# Antibody substitutions against an AlpA family regulator

Our target was a bacterial transcriptional regulator of the AlpA family.

Target sequence: MKYKNTFDEEDRLLKTSDITQIIGLTQKTVHTMIVANNFPPPDWVNPDNSYKYWWKSTIYKYFNKKETLIS

Starting antibody Fv, with heavy (HC) and light (LC) chains each numbered sequentially: VH: QVQLVQSGAEVKKPGSSVKVSCKASGYNFNTSYISWVRQAPGQGLEWIGGIDLGIDYENYNAKFQGRVTITVDKSTTTAYMELSSLRSEDTAVYFCARTDPEHGAFAMDVWGQGTTVTVSS VL: DIQMTQSPSSLSASVGDRVTITCKASQSIDNLLAWYQQKPGKAPKFLIYAASYLQSGVPDRFSGSGSGTDFTLTISSLQPEDFATYFCQQEISRPLTFGQGTKLEIK

Predicted complex (target, then binder):
């Protein structure tokens, strides 16, 4: 798998800025994908600032699924 | 009224297994997350694992993986936690707890009454 | 694993006192921190989520604050029913982890 993370390792909620670092997309691209409904729904929304969070495992499942279809 | 009701106390010998039940009522069982947490006598709280009922996905604290199995029966709205290869240090009160997405990521807003498991020779 | 450290481990206080309990995370957990109250022989009772948001039905003498690694629970005027053990819990990382607890006793 291109994006290595296993469920037996420490999983963590990530903001969009964290996600750009692990999948190599720009924050603008990630935002565009979210607006276009081409991104996983958030696992949690922070009530303080409405920031969206995703489990690292949620992100890797989504992007590994897309990579599998290419190969 | 949202409620989690657990099975009764158990006395077990080392090397055996225990299966604790947690009956949920008063809410949509299929859209929540159930965690299992234990507390040894006079000690703090330790998360064992949980199950996301919306996607039937269980996850475990690595400390317990290999010895613990979390399952559900949706027809009876009951969750189960089975712990095998019991040792004396597994003596604890075992709780089930619900996480409601409305309250945060994994805040446990409703708890069962607890099930005392005693492991003695 | 994210380690949660509470202080003090215990304290004695009188009805009407203001008390503060602290919780420190071994790494940043943003504001994903819950507080629980537990009385002997009972299940924990949920008090606060996202560091500072009171659960419905929790008296407003309870308050929470903090973000990153340093968090506090404050009880502004202790009542007899508040003598209990208090736990913090981080919500950002699996495994979910709790502080060791702070026992609040009557003086």
């Amino acid at each position: 798998m291109k994006y290595k993370n296993t469920f037996d390792e420490e999983d963590r909620l990530l903001k969009t800025s964290d996600i750009t670092q692990i999948i190599g997309l720009t924050q603008k691209t990630v935002h565009t994908m979210i607006v276009a409904n081409n991104f996983p729904p958030p696992d949690w929304v922070n009530p303080d600032n409405s920031y969206k969070y995703w489990w690292k495992s949620t992100i890797y499942k989504y992007f590994n699924k897309k990579e599998t279809l290419i190969s | 009224q949202v409620q989690l009701v657990q099975s009764g106390a158990e006395v077990k010998k080392p090397g055996s297994s225990v299966k604790v039940s947690c009956k949920a009522s008063g809410y949509n069982f299929n859209t929540s997350y159930i965690s299992w947490v234990r507390q040894a006598p006079g000690q703090g709280l330790e998360w064992i694992g949980g199950i996301d009922l919306g996607i039937d996905y269980e996850n475990y604290n690595a400390k317990f993986q290999g010895r613990v199995t979390i399952t559900v029966d949706k027809s009876t709205t009951t969750a189960y936690m089975e712990l095998s290869s019991l040792r004396s240090e597994d003596t604890a009160v075992y709780f089930c707890a619900r996480t409601d997405p409305e309250h945060g990521a994994f805040a446990m807003d409703v708890w069962g009454q607890g099930t005392t498991v005693t492991v003695s020779s | 694993d994210i380690q949660m450290t509470q202080s003090p481990s215990s304290l004695s206080a009188s009805v009407g006192d203001r008390v503060t309990i602290t919780c420190k995370a071994s790494q940043s957990i943003d504001n994903l921190l819950a507080w629980y109250q537990q009385k002997p022989g009972k299940a924990p009772k949920f008090l606060i989520y996202a560091a500072s948001y009171l659960q419905s039905g929790v008296p407003d003498r309870f308050s929470g604050s903090g973000s990153g690694t340093d968090f506090t629970l404050t009880i502004s005027s202790l009542q007899p029913e508040d003598f209990a053990t208090y736990f913090c819990q981080q919500e950002i990382s699996r495994p979910l982890t709790f502080g060791q607890g702070t026992k609040l006793e009557i003086k």

Every structure and binding effect here was predicted by computer rather than measured.

## HC CDR2 and the target's N-terminus

Introducing HC E58→I into the binder increased its predicted affinity. The glutamate had made no steady contact, whereas isoleucine rested against target Y3 and formed a backbone hydrogen bond to target N5. The whole pose also shifted: HC I51 reached target Y3, HC Y57 met target S57 and K61, and LC Y53 stopped packing against target D48. The gain may therefore have come from the new seating as much as from the side chain itself. This design became the current lead.

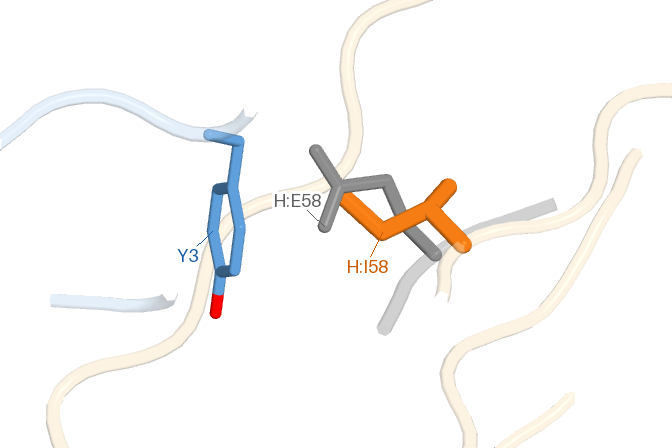
HC E58→I near target Y3, with the old binder laid onto the new pose, the old side chain gray, the new one orange and the target blue. Throughout, dashed lines are the polar contacts of just the one model drawn; the text goes by what most predictions agree on, which may be fewer bonds.

## The loops around target W44

With HC A105→P, in CDR3, predicted engagement of the target waned. Alanine had only grazed target W44, while proline lay against both W44 and L13. So why did more contact not help? The contacts alone gave no answer, though proline restricts the backbone and may have strained the loop. The current lead kept its alanine.

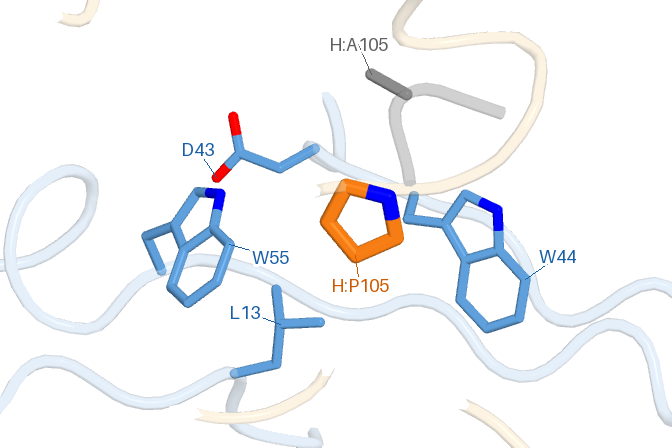
HC A105→P beside target L13, D43, W44 and W55.

The LC L32→F variant, in CDR1, came out roughly level with the current lead in predicted affinity. Leucine had touched target W44, and the larger ring also reached target L13 and Y53. Elsewhere, some contacts formed, including a backbone hydrogen bond from HC D56 to target N5, while others went, including the salt bridge from LC D30 to target K15. These changes plausibly cancelled out, and leucine stayed.

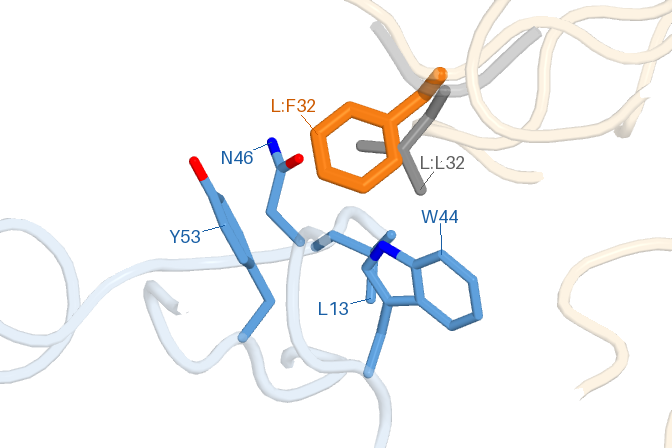
LC L32→F among target L13, W44, N46 and Y53.

## Charge in HC CDR2 and LC CDR1

Carrying HC D52→G, the binder formed a far weaker predicted interaction than the current lead did. This CDR2 aspartate had no steady target contact, yet without it the antibody could not be placed reliably. No lost contact explained that. Perhaps aspartate supported the loop's shape and flexible glycine let it loosen. The substitution was dropped.

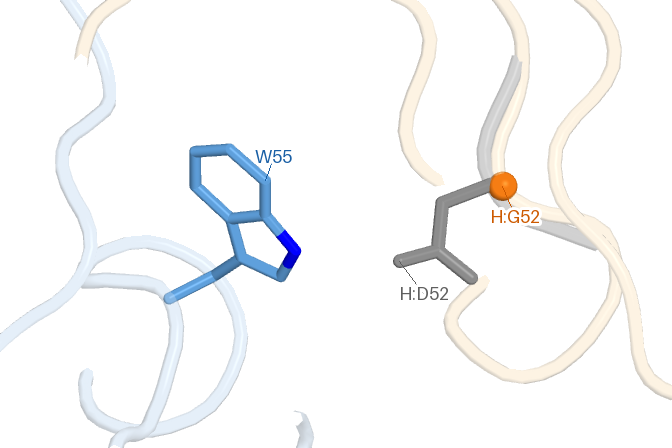
HC D52→G near target W55, with the variant laid onto the earlier design's pose.

Under LC D30→S, the interface was expected to become far weaker. In CDR1, aspartate had formed a salt bridge with target K15 and a hydrogen bond with target Y53. Serine is shorter and uncharged, so it may have been unable to serve this polar patch, although the variant's pose was too uncertain to tell. The current lead retained aspartate.

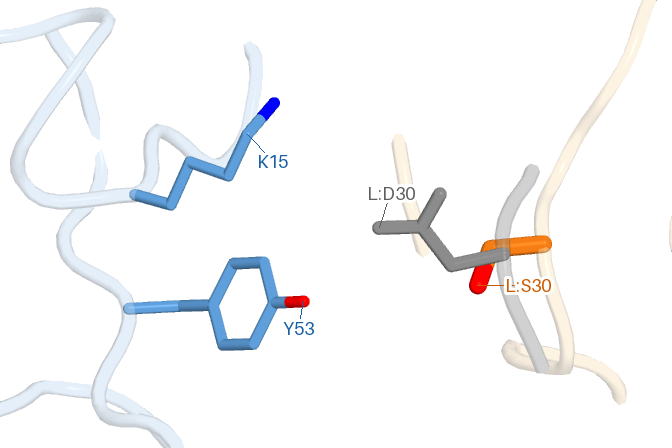
LC D30→S beside target K15 and Y53.

Introducing HC G54→K into CDR2 raised the predicted affinity. Glycine had made no lasting contact, but the long, positively charged lysine formed a salt bridge with target D43, the likely source of the gain. Notice that the bridge between LC D30 and target K15 disappeared here, so its loss alone probably did not explain the serine result. This design became the current lead, carrying HC I58 and K54.

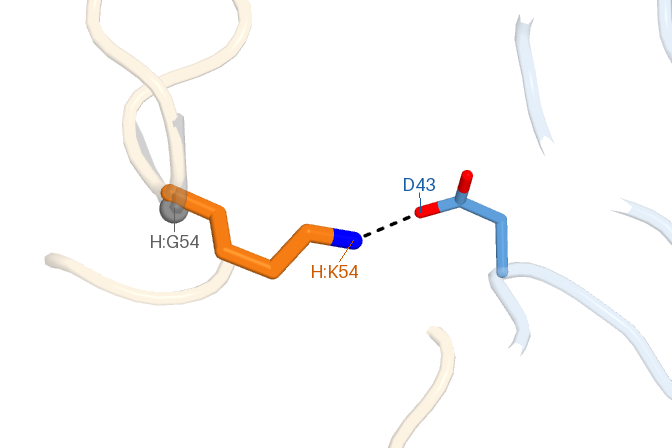
HC G54→K beside target D43.

## The LC loops along target E10 to L13

Predicted engagement by the LC R94→V variant fell sharply. This CDR3 arginine had held target D11 through a salt bridge, packing and a backbone hydrogen bond, and had also leaned on target W55. Valine kept the backbone bond and touched target E10 and D11, but lost the salt bridge and the tryptophan contact. HC Y57 and I58 lost contacts too, although LC D30 regained its bridge. Arginine's charge and reach both seemed to matter, and it stayed.

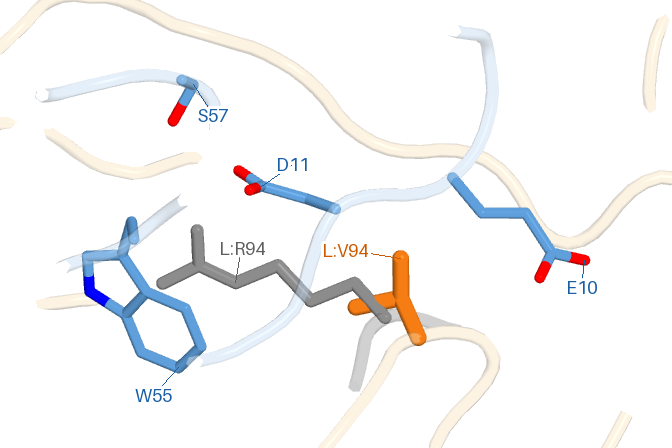
LC R94→V with target E10, D11, W55 and S57.

For LC I92→D, also in CDR3, the result was a large loss of predicted affinity. Isoleucine had nestled against target R12 while its backbone hydrogen-bonded to that of target L13. You might have expected aspartate to pair with the arginine, but no dependable pose emerged. The position probably needed nonpolar bulk to shelter the backbone pairing, and the current lead was unchanged.

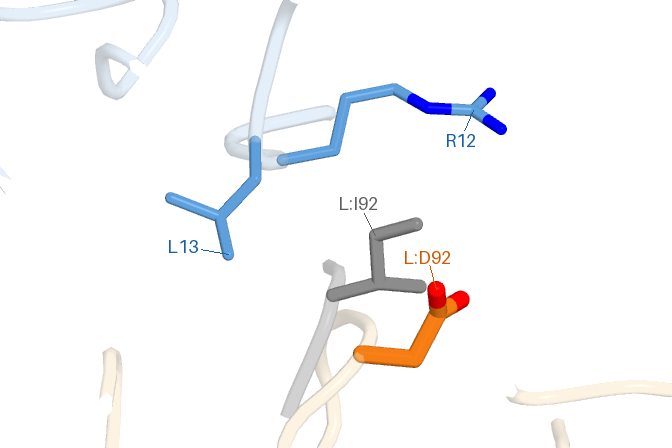
LC I92→D beside target R12 and L13.

Carrying LC R94→F, the binder made a far weaker modelled interaction than the current lead. An aromatic ring could in principle have replaced arginine against target W55, but it had no charge to offer target D11. The variant's placement was too uncertain to read contacts from. Taken with valine, this suggested that hydrophobic packing could not stand in for arginine, which was again retained.

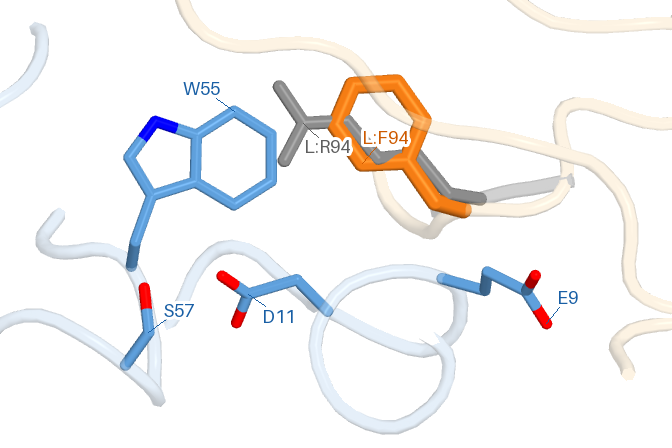
LC R94→F with target E9, D11, W55 and S57.

Under LC L32→D, back in CDR1, the predicted interface became much weaker. Leucine had been covering target L13 and W44, and the aspartate variant found no trustworthy pose. Burying a charge against nonpolar groups means stripping away its water with little in return. That would explain why this position tolerated phenylalanine but not aspartate. Leucine remained.

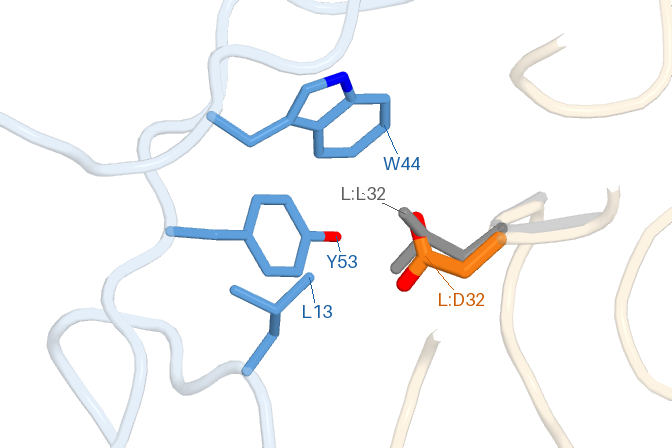
LC L32→D near target L13, W44 and Y53, with the variant laid onto the earlier design's pose.

## HC CDR2 and LC CDR3

Introducing HC I51→N left the predicted affinity essentially unchanged. Although this CDR2 isoleucine had touched target Y3 in an earlier design, it had no steady contact in the current lead, and asparagine made none either. The target apparently cared little about polarity here, and the substitution was not carried forward.

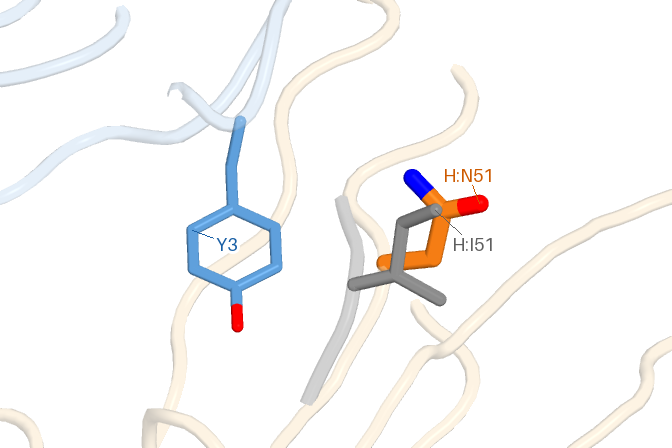
HC I51→N near target Y3.

Modelled engagement by the LC S93→T variant persisted at about the same level. In CDR3, serine had hydrogen-bonded to target E10 and rested on R12, and threonine kept only the R12 contact. LC Y49 picked up target P47, while HC Y57 lost target K61 and HC I58 lost its backbone bonds to target N5 and F7. The bond to E10 thus appeared dispensable, but with nothing gained overall, serine stayed.

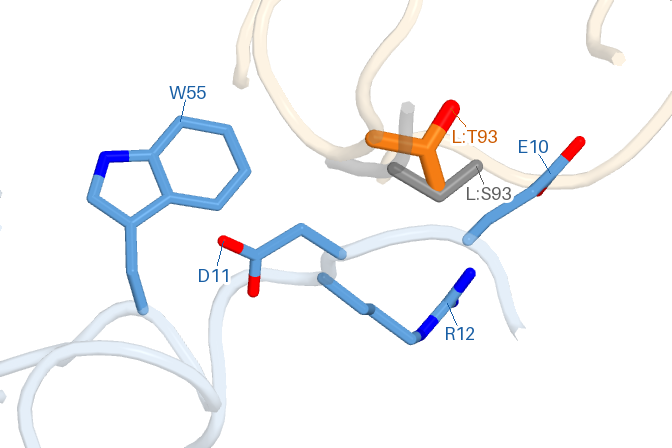
LC S93→T with target E10, D11, R12 and W55.

## The HC loops across the target's surface

The HC F106→A variant, in CDR3, showed a large gain in predicted affinity. Phenylalanine had pressed against target L13, W44 and W55, whereas alanine touched only W55. We usually expect an aromatic ring to suit such a hydrophobic patch, and the contacts did not explain the improvement. One possibility was that the ring had crowded the interface and a methyl group let it settle. This design became the current lead, adding HC A106 to I58 and K54.

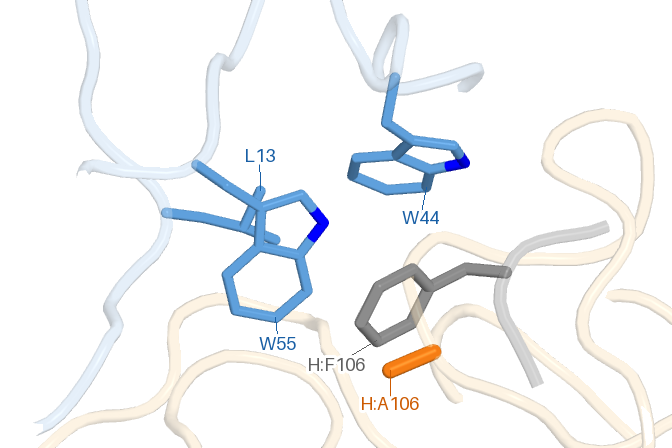
HC F106→A among target L13, W44 and W55.

Carrying HC D56→E, the binder formed a predicted interaction that roughly matched the current lead's. The CDR2 aspartate had just brushed target N5, and the longer glutamate skimmed target K4, N5 and K61. Neither lysine became a salt-bridge partner, which may be why the extra reach bought nothing. LC S93 also lost its hydrogen bond to the backbone of target D11. Aspartate was kept.

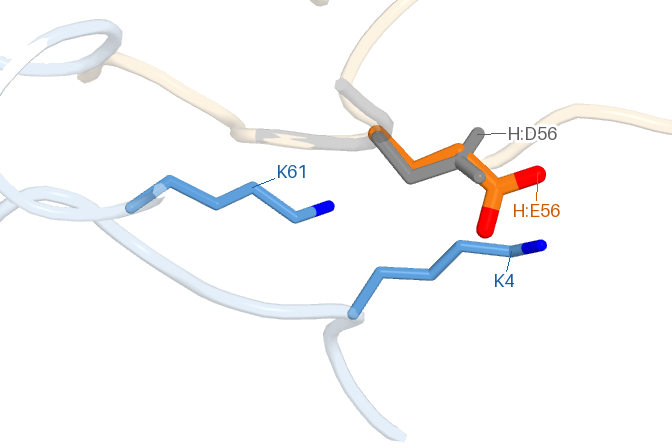
HC D56→E near target K4 and K61.

Under HC Y57→N, the computed interface became neither clearly stronger nor weaker. This CDR2 tyrosine had lain across target N5, F7, S57 and K61, while asparagine made only glancing contacts in that area. Meanwhile, LC S28 gained a backbone hydrogen bond to target R12, and LC S93 traded its bond to target D11 for packing against E10. Either the ring contributed little or these adjustments compensated. The current lead kept tyrosine.

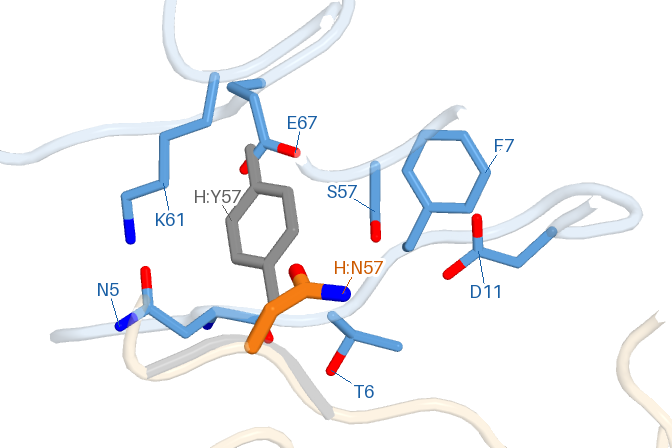
HC Y57→N with target N5, T6, F7, D11, S57 and K61.

Introducing HC P101→F into CDR3 left the predicted affinity about where it was. Proline had lightly touched target D43 and W44, and phenylalanine added only a faint contact with target W55. Nearby, HC A105 reached target L13. The new ring seemingly never packed closely enough to matter, so proline stayed.

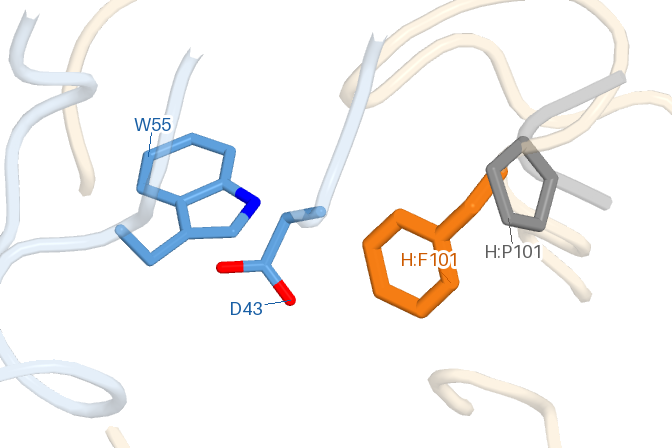
HC P101→F near target D43 and W55.

## The interface as a whole

The best design overall combined HC E58→I, G54→K and F106→A with the starting LC. It ranked far above the start in predicted binding, and its interface was modelled with confidence.

Final sequence: VH: QVQLVQSGAEVKKPGSSVKVSCKASGYNFNTSYISWVRQAPGQGLEWIGGIDLKIDYINYNAKFQGRVTITVDKSTTTAYMELSSLRSEDTAVYFCARTDPEHGAAAMDVWGQGTTVTVSS VL: DIQMTQSPSSLSASVGDRVTITCKASQSIDNLLAWYQQKPGKAPKFLIYAASYLQSGVPDRFSGSGSGTDFTLTISSLQPEDFATYFCQQEISRPLTFGQGTKLEIK

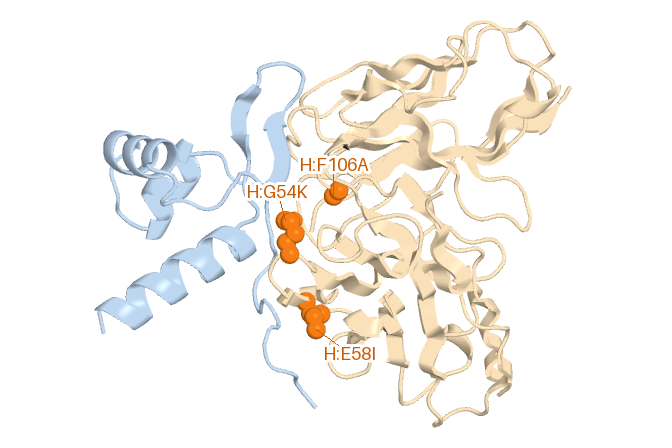
The whole final complex, with the target pale blue, the binder pale orange and the side chains that differ from the start as orange spheres.

So what did this target want from a binder? On the LC, the predictions favored arginine at 94 to reach target D11 and W55, and nonpolar isoleucine at 92 against target R12, with both residues pairing their backbones with the target's. They also favored aspartate at LC 30, facing target K15 and Y53, and a hydrophobic side chain at LC 32, where leucine and phenylalanine served about equally against target W44.

On the HC, they favored lysine at 54 opposite target D43, isoleucine over glutamate at 58 beside the target's N-terminal loop, and small alanines at 105 and 106 against the target's W44 and W55. HC D52 was worth keeping over glycine, even though it ended up near the like charge of target D43.

The predictions argued against acidic residues at LC 32 or 92, serine at LC 30, hydrophobic replacements at LC 94, proline at HC 105 and a bulky ring at HC 106. Overall, they favored matched charges and side chains sized to their sites over simply touching more of the target.